Q: What are the target and the starting design?

A: The target is a HicB family protein from Mycobacteriaceae, possibly just one domain of it: MNLRMKALEYSYRIHWSAGRHGYIATVAEFPALQSEPAQTPHAAVETVMASVIERLHALDVDGASMPLPGYGAAADPRSMLDA

The binder is a nanobody, numbered sequentially along its chain, and starts as: DVQLVESGGGLVQAGGSLRLSCAASGFTFSDNSMYWGRQAPGKGREWVSGISSGGDSTAYASSVKGRFTISRDNAKNTLYLQMNNLKPEDTALYYCVKLREYRDGDTIYINGGPYWGQGTQVTVSS

The predicted pose of the binder on its target:
């Protein structure tokens, strides 16, 4: 329930990939996650957000900490994207 | 400025129906996924439903699936939530929700948390 709310707060980036012929969405807080190529930016975000929700669910089950929005999972340093 | 204005809440008996509306302005409504959230008294916010920008993909929280229907009218910049077979546990302040989006060239950034409307109260009596 609250996991979908958390997913709405993360930092998504969507770009066109000429090499993959589609829109790719990534999320700063989960650097390993990437959408498959999609025909619209919207579809790409929905795909990567579904992956984020799966990862949040796994963290919740394990009792592990979830990444804070804006700092990413890996390092938590201040990012130029947050400025 | 992004504005999200919810309406259509009210007092209804269990088993009844309501239709919520969210009037959106300050952004290109047809380019954005939209969501409904709710907050019951003394509880945290809960995701209720989401709809793609074109309206062709929808999703629902398990507690409302089969009873609630999300829809949108892109010509009117309006998001809807049809609520049927309402239960006392559906009592909450209902919010329209939009991701905070920034475009720079061909790249779209979504960060800083979503925009929330002011909410419309739904109260279901037993």
């Amino acid at each position: 329930m609250n996991l979908r709310m958390k997913a709405l707060e993360y930092s998504y980036r969507i770009h066109w990939s000429a090499g993959r012929h589609g829109y790719i969405a990534t999320v700063a807080e989960f650097p390993a996650l990437q959408s498959e190529p999609a025909q619209t930016p919207h579809a790409a975000v929905e795909t990567v957000m579904a992956s984020v929700i799966e990862r949040l669910h796994a963290l919740d089950v394990d009792g592990a900490s979830m990444p804070l929005p804006g700092y990413g999972a890996a390092a938590d340093p201040r990012s130029m994207l947050d400025a | 400025d992004v504005q999200l204005v919810e309406s259509g809440g009210g007092l209804v008996q269990a088993g009844g129906s309501l239709r919520l509306s969210c009037a959106a302005s300050g952004f290109t409504f047809s380019d954005n996924s939209m969501y409904w959230g709710r907050q019951a008294p003394g509880k945290g916010r809960e995701w209720v439903s989401g709809i793609s920008s074109g309206g062709d993909s929808t999703a629902y929280a398990s507690s409302v699936k089969g009873r609630f229907t999300i829809s949108r009218d892109n010509a009117k910049n309006t998001l809807y939530l049809q609520m049927n077979n309402l239960k006392p546990e559906d009592t909450a302040l209902y919010y329209c929700v939009k991701l905070r989006e920034y475009r720079d060239g061909d790249t779209i950034y979504i960060n800083g948390g979503p925009y929330w409307g002011q909410g419309t109260q739904v109260t279901v009596s037993s």

All structures and outcomes here are computed, with each effect judged from a model of the interface and nothing measured in a lab.

Q: How does the nanobody sit?

A: Its CDR3 loop runs along a target strand, with binder I108 and I110 making backbone hydrogen bonds to target I14 and Y12. Their side chains also reach target P41 and V45, while binder T107 and Y109 lie against target R13. Binder Y35, W47, L99, P114 and W116 gather around the target helix carrying R4, M5, L8 and E9.

Q: The first round is I108R, replacing a CDR3 isoleucine that rests on target I14 and P41. What happens?

A: The design ranks far worse, and the mutation is dropped. The model cannot place this variant reliably, so there are no new contacts to interpret. A charged side chain is probably a poor match for that nonpolar patch.

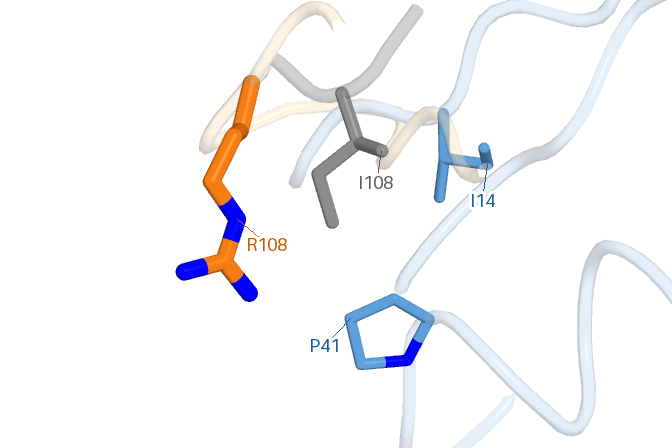
I108R is overlaid on the earlier pose near target I14 and P41, with the old side chain gray, the new one orange and target residues blue. Each close-up shows one of several predicted models, with close polar atoms joined by dashes; the discussion ignores those that don't recur across predictions.

Q: What about E101W, where the CDR3 glutamate has no lasting contact with the target?

A: Computed binding goes up, and this becomes the working design. W101 lies against target P41, H42 and V45, and binder N111 now hydrogen-bonds to target S11. The broad indole ring likely covers a largely nonpolar surface that glutamate left unused.

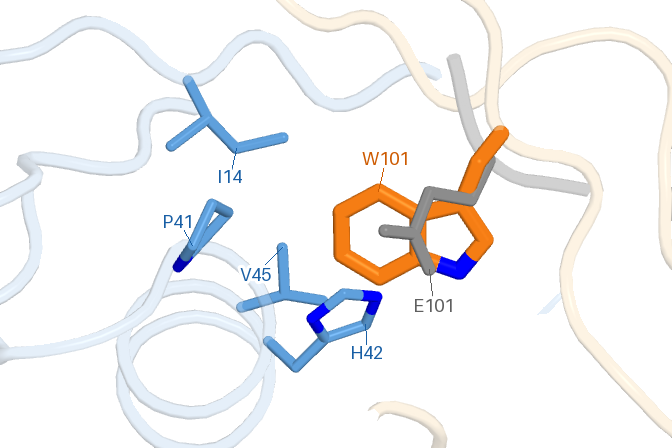
E101W is shown near target I14, P41, H42 and V45, with the old binder overlaid on the new pose.

Q: Next is V97I/T107D in CDR3. In the working design, V97 only grazes target L8, and T107 only grazes target I14.

A: The pair ranks better, and both mutations are carried forward. I97 reaches target M5 and L8, while D107 forms a salt bridge with target R13. Binder F27 and R103 also pick up target D82 and L81. Fuller nonpolar packing and charge pairing are both plausible reasons, but their effects cannot be separated.

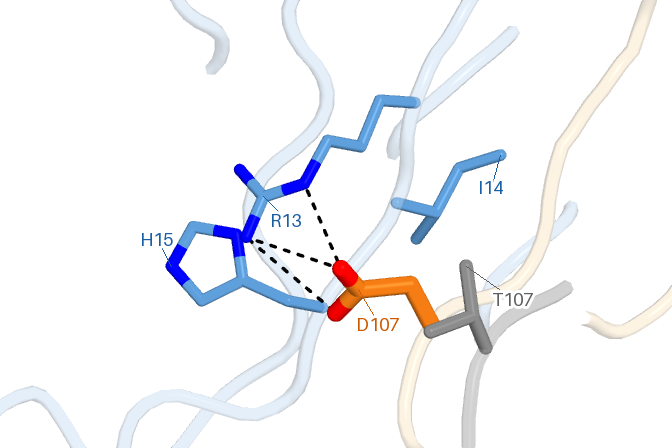
T107D is shown with target R13, I14 and H15.

Q: And I108F? The isoleucine still touches target I14 and P41, with its backbone bonded to I14.

A: Predicted binding goes up, so F108 joins the working design. It keeps those interactions and adds target L81. Binder W101 gains contact with target I14 as binder I110 loses it. Taken with the arginine result, this suggests a site that welcomes extra bulk if it is hydrophobic.

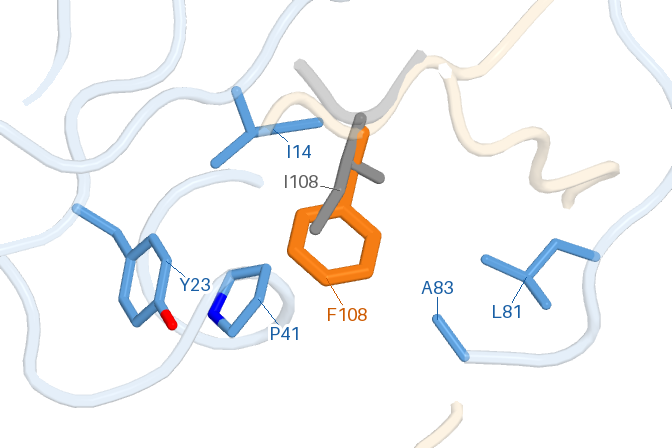
I108F is shown among target I14, Y23, P41, L81 and A83.

Q: What does S57R/Y115E do? S57 in CDR2 makes no consistent contact, and Y115 in CDR3 brushes target M80.

A: The ranking holds about level, and neither mutation is kept. Neither new side chain settles against the target, and binder R103 loses target L81. Both positions seem peripheral.

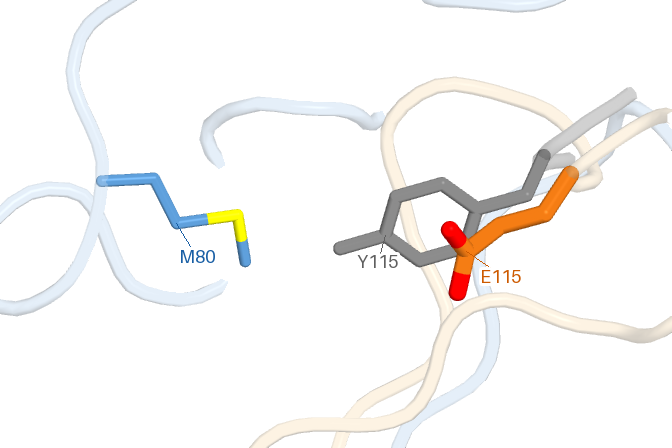
Y115E is shown near target M80.

Q: And S57R alone, replacing that same unengaged serine?

A: Computed binding is essentially unchanged, so the serine stays. This time R57 forms a salt bridge with target E46, and binder R103 gains a hydrogen bond to target S79 involving the backbone. The charge pair may simply repay the cost of shedding water and restraining a flexible side chain.

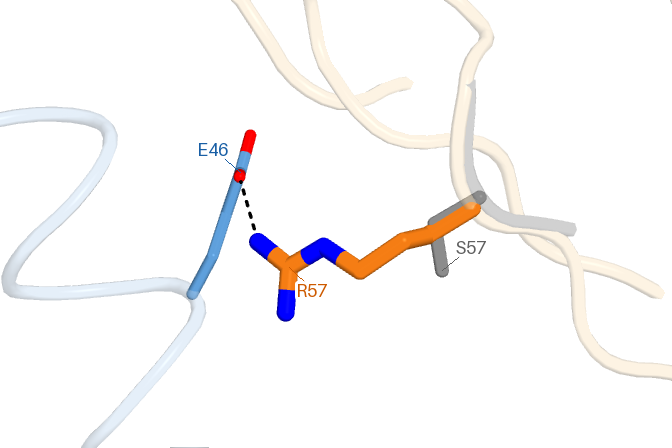
S57R is shown beside target E46.

Q: How does Y102A/Y109H fare? These CDR3 tyrosines lie against target M80 and R13, respectively.

A: It ranks worse and is set aside. A102 scarcely reaches M80. H109 still touches R13, but binder D107 loses its salt bridge to that arginine and meets target H15 instead. Binder F27 and R103 also lose target D82 and L81. Reduced cover over M80 or disruption around R13 could be responsible, and neither mutation can be singled out.

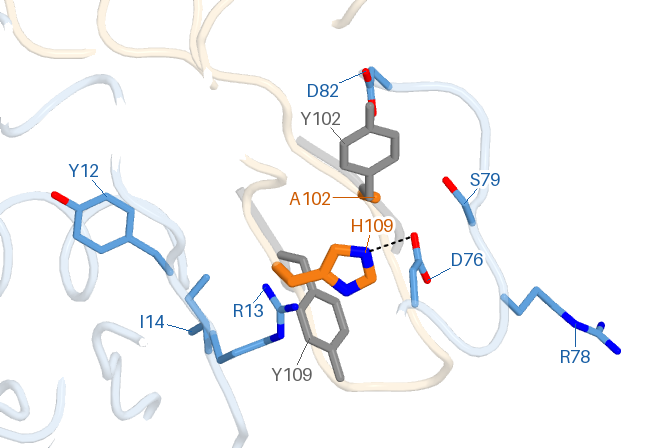
Y102A and Y109H are shown with target Y12, R13, I14, D76, R78, S79 and D82.

Q: Then comes P114W, at a CDR3 proline sitting against target L8 and E9.

A: Computed binding goes down sharply, and the proline is retained. W114 touches L8 and hydrogen-bonds to its backbone, but no longer meets E9. Binder Y35 loses target L8, binder L99 loses target M49, and binder N111 loses its bond to target S11. New contacts, including binder E46 with target N2, do not compensate. The large ring probably crowds a close fit, and removing proline may also loosen the loop.

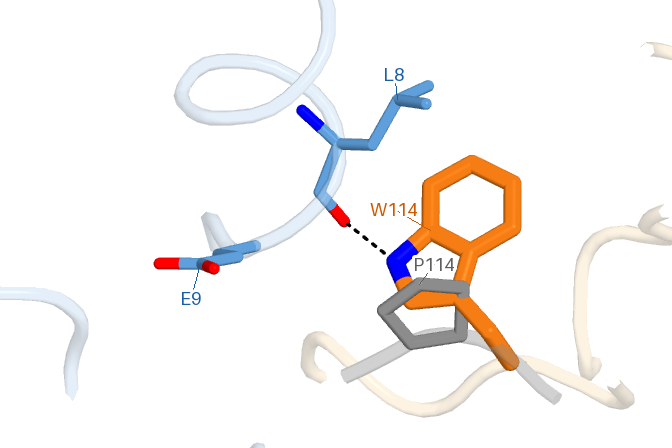
P114W is shown against target L8 and E9.

Q: What about S53P in CDR2? The serine has a hydrogen bond with target E46 that involves the backbone.

A: It ranks about the same and is not adopted. P53 gives up that bond and touches target H42, while binder D31 loses H42 and binder P114 loses target L8. The exchanges may balance, and the original bond appears dispensable.

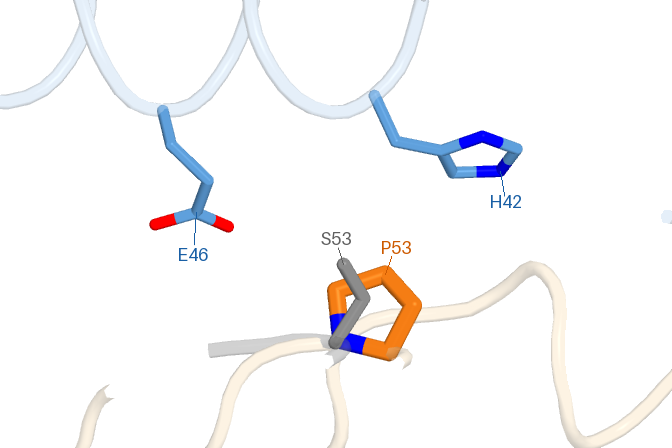
S53P is shown with target H42 and E46.

Q: G113R puts a long side chain on a CDR3 glycine with no stable target contact. What follows?

A: Predicted binding hardly moves, so the glycine remains. R113 finds no steady partner. Binder G112 gains a backbone hydrogen bond with target Y10, while binder N111 loses its bond to target S11 and binder P114 loses target L8 and E9. The loop appears to rearrange without net benefit.

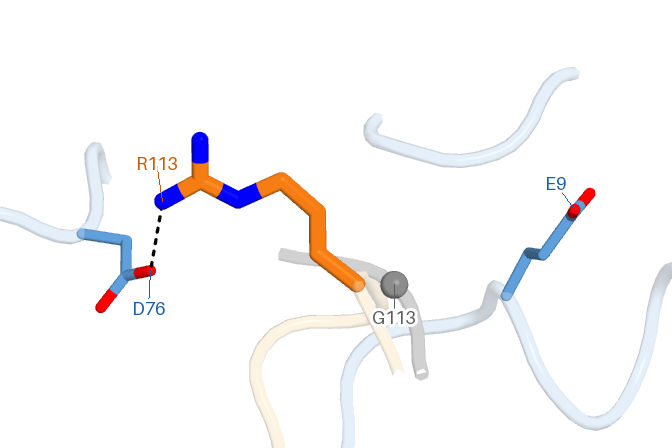
G113R is shown near target E9 and D76.

Q: And D104E? This CDR3 aspartate lies against target R78 and forms a salt bridge with it.

A: The ranking is much the same, and D104 stays. The longer glutamate loses R78 and only skims target P77, which suggests that the salt bridge contributes little.

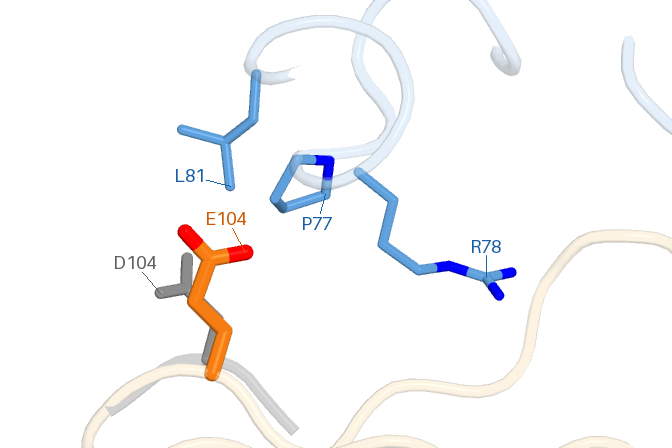
D104E is shown with target P77, R78 and L81.

Q: What happens with N32H/S57R? N32 in CDR1 lightly touches target H42, and S57 has no regular partner.

A: Computed binding stays about where it was, and the pair is left out. H32 makes only glancing contact with target H42 and D82, and R57 again pairs with target E46. As before, that bridge brings no evident gain.

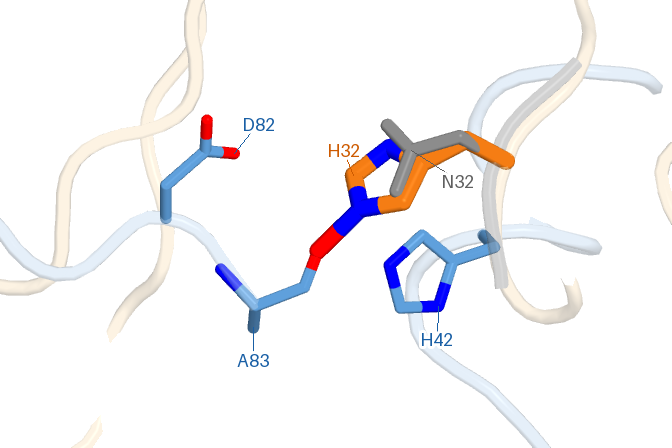
N32H is shown near target H42, D82 and A83.

Q: Y102F removes the hydroxyl from the tyrosine resting on target M80. Does that matter?

A: The design ranks alongside the working one, which keeps its tyrosine. F102 holds M80 and adds target P77, while binder R103 gains a hydrogen bond to target S79. The hydroxyl seems unnecessary for this nonpolar contact.

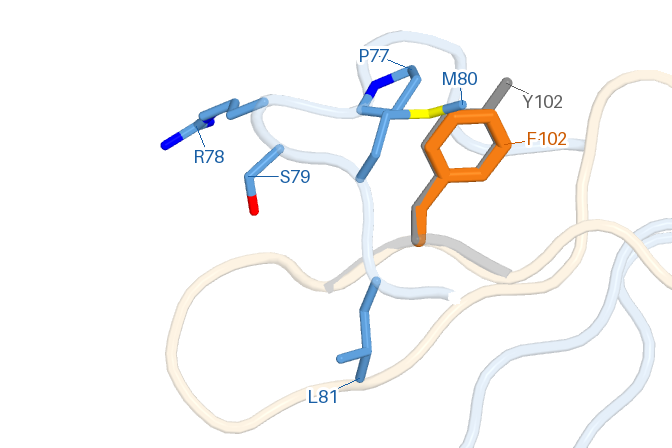
Y102F is shown beside target residues P77 through L81.

Q: What about D104K, reversing the charge that pairs with target R78?

A: There is no clear change in predicted binding, and it is not kept. K104 has no lasting target contact. Since both glutamate and lysine lose the bridge at no apparent cost, this is probably a forgiving edge of the interface.

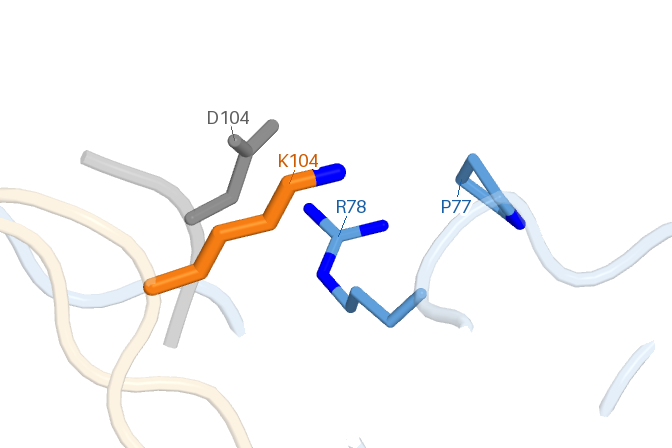
D104K is shown near target P77 and R78.

Q: And G26N, at a CDR1 glycine that just brushes target D82?

A: It ranks about even, so the working design stands. N26 only grazes target D82 and A83, likely too lightly to matter. The hydrogen bond between binder R103 and target S79 reappears, again without a gain.

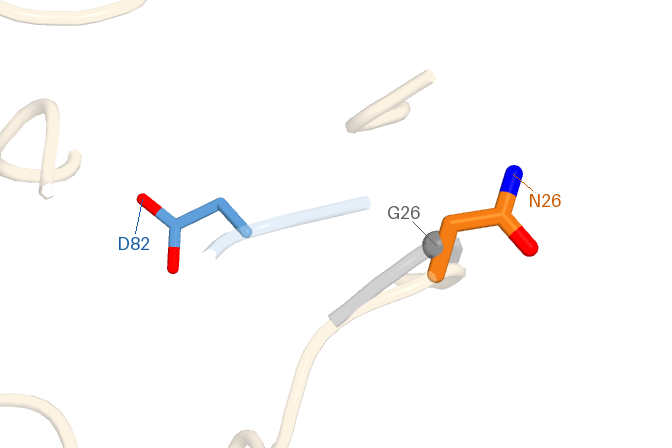
G26N is shown beside target D82.

Q: How does Y109F do, changing the tyrosine that lies along target R13?

A: Computed binding holds steady, and Y109 is retained. F109 still meets R13, though binder R103 loses target L81. The ring seems sufficient for lying against the arginine. Tolerance of phenylalanine does not settle whether histidine caused the earlier decline.

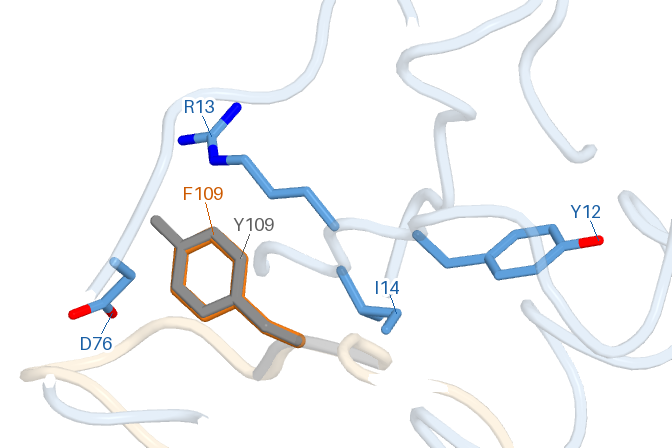
Y109F is shown with target Y12, R13, I14 and D76.

Q: And Y102L, putting an aliphatic side chain in place of the ring against target M80?

A: The ranking is similar, and the mutation is not taken up. L102 maintains the M80 contact, so an aromatic ring appears optional. Binder F27, R103 and P114 lose target D82, L81 and L8, respectively, with no evident penalty. That makes the F27 and R103 losses a weak explanation for the Y102A/Y109H result.

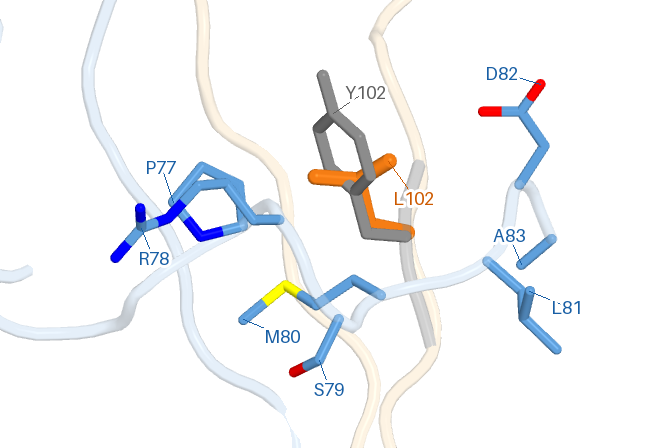
Y102L is shown beside target residues P77 through A83.

Q: Which design comes out best overall?

A: The one carrying V97I/E101W/T107D/I108F, which ranks far better than the start and has a confidently predicted interface: DVQLVESGGGLVQAGGSLRLSCAASGFTFSDNSMYWGRQAPGKGREWVSGISSGGDSTAYASSVKGRFTISRDNAKNTLYLQMNNLKPEDTALYYCIKLRWYRDGDDFYINGGPYWGQGTQVTVSS

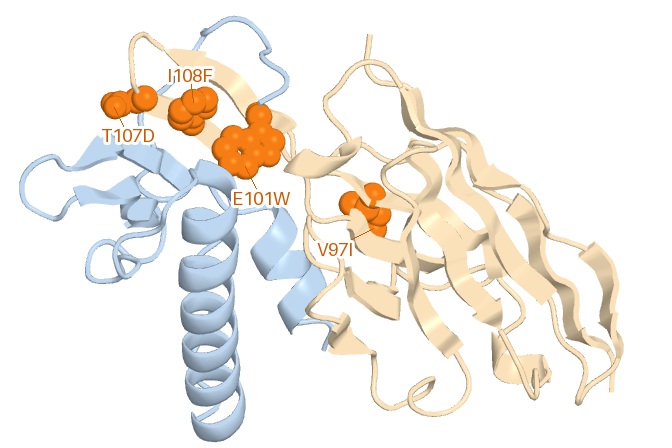
The final complex is shown with the target pale blue, the binder pale orange and the side chains that differ from the start as orange spheres.

Q: What does this target want from a binder?

A: The predictions favor a CDR3 that pairs its backbone with target Y12 and I14 and presents large hydrophobic side chains nearby. Binder W101 and F108 have the clearest support, together covering target I14, P41, H42, V45 and L81. Isoleucine at binder 97 against target L8 and aspartate at 107 opposite target R13 are favored as a pair.

Around the target's M5 and L8, the modelled fit relies on binder Y35, W47, L99 and W116, which were not varied, and on the compact P114. Binder 102 accepts tyrosine, phenylalanine or leucine against target M80, and 109 accepts tyrosine or phenylalanine against target R13.

The predictions argue against arginine at binder 108, tryptophan at 114, and shrinking 102 to alanine together with histidine at 109. Salt bridges to target E46 or R78 make little difference to computed binding, so covering the nonpolar patch beside the target strand looks more rewarding than adding charge pairs at the edges.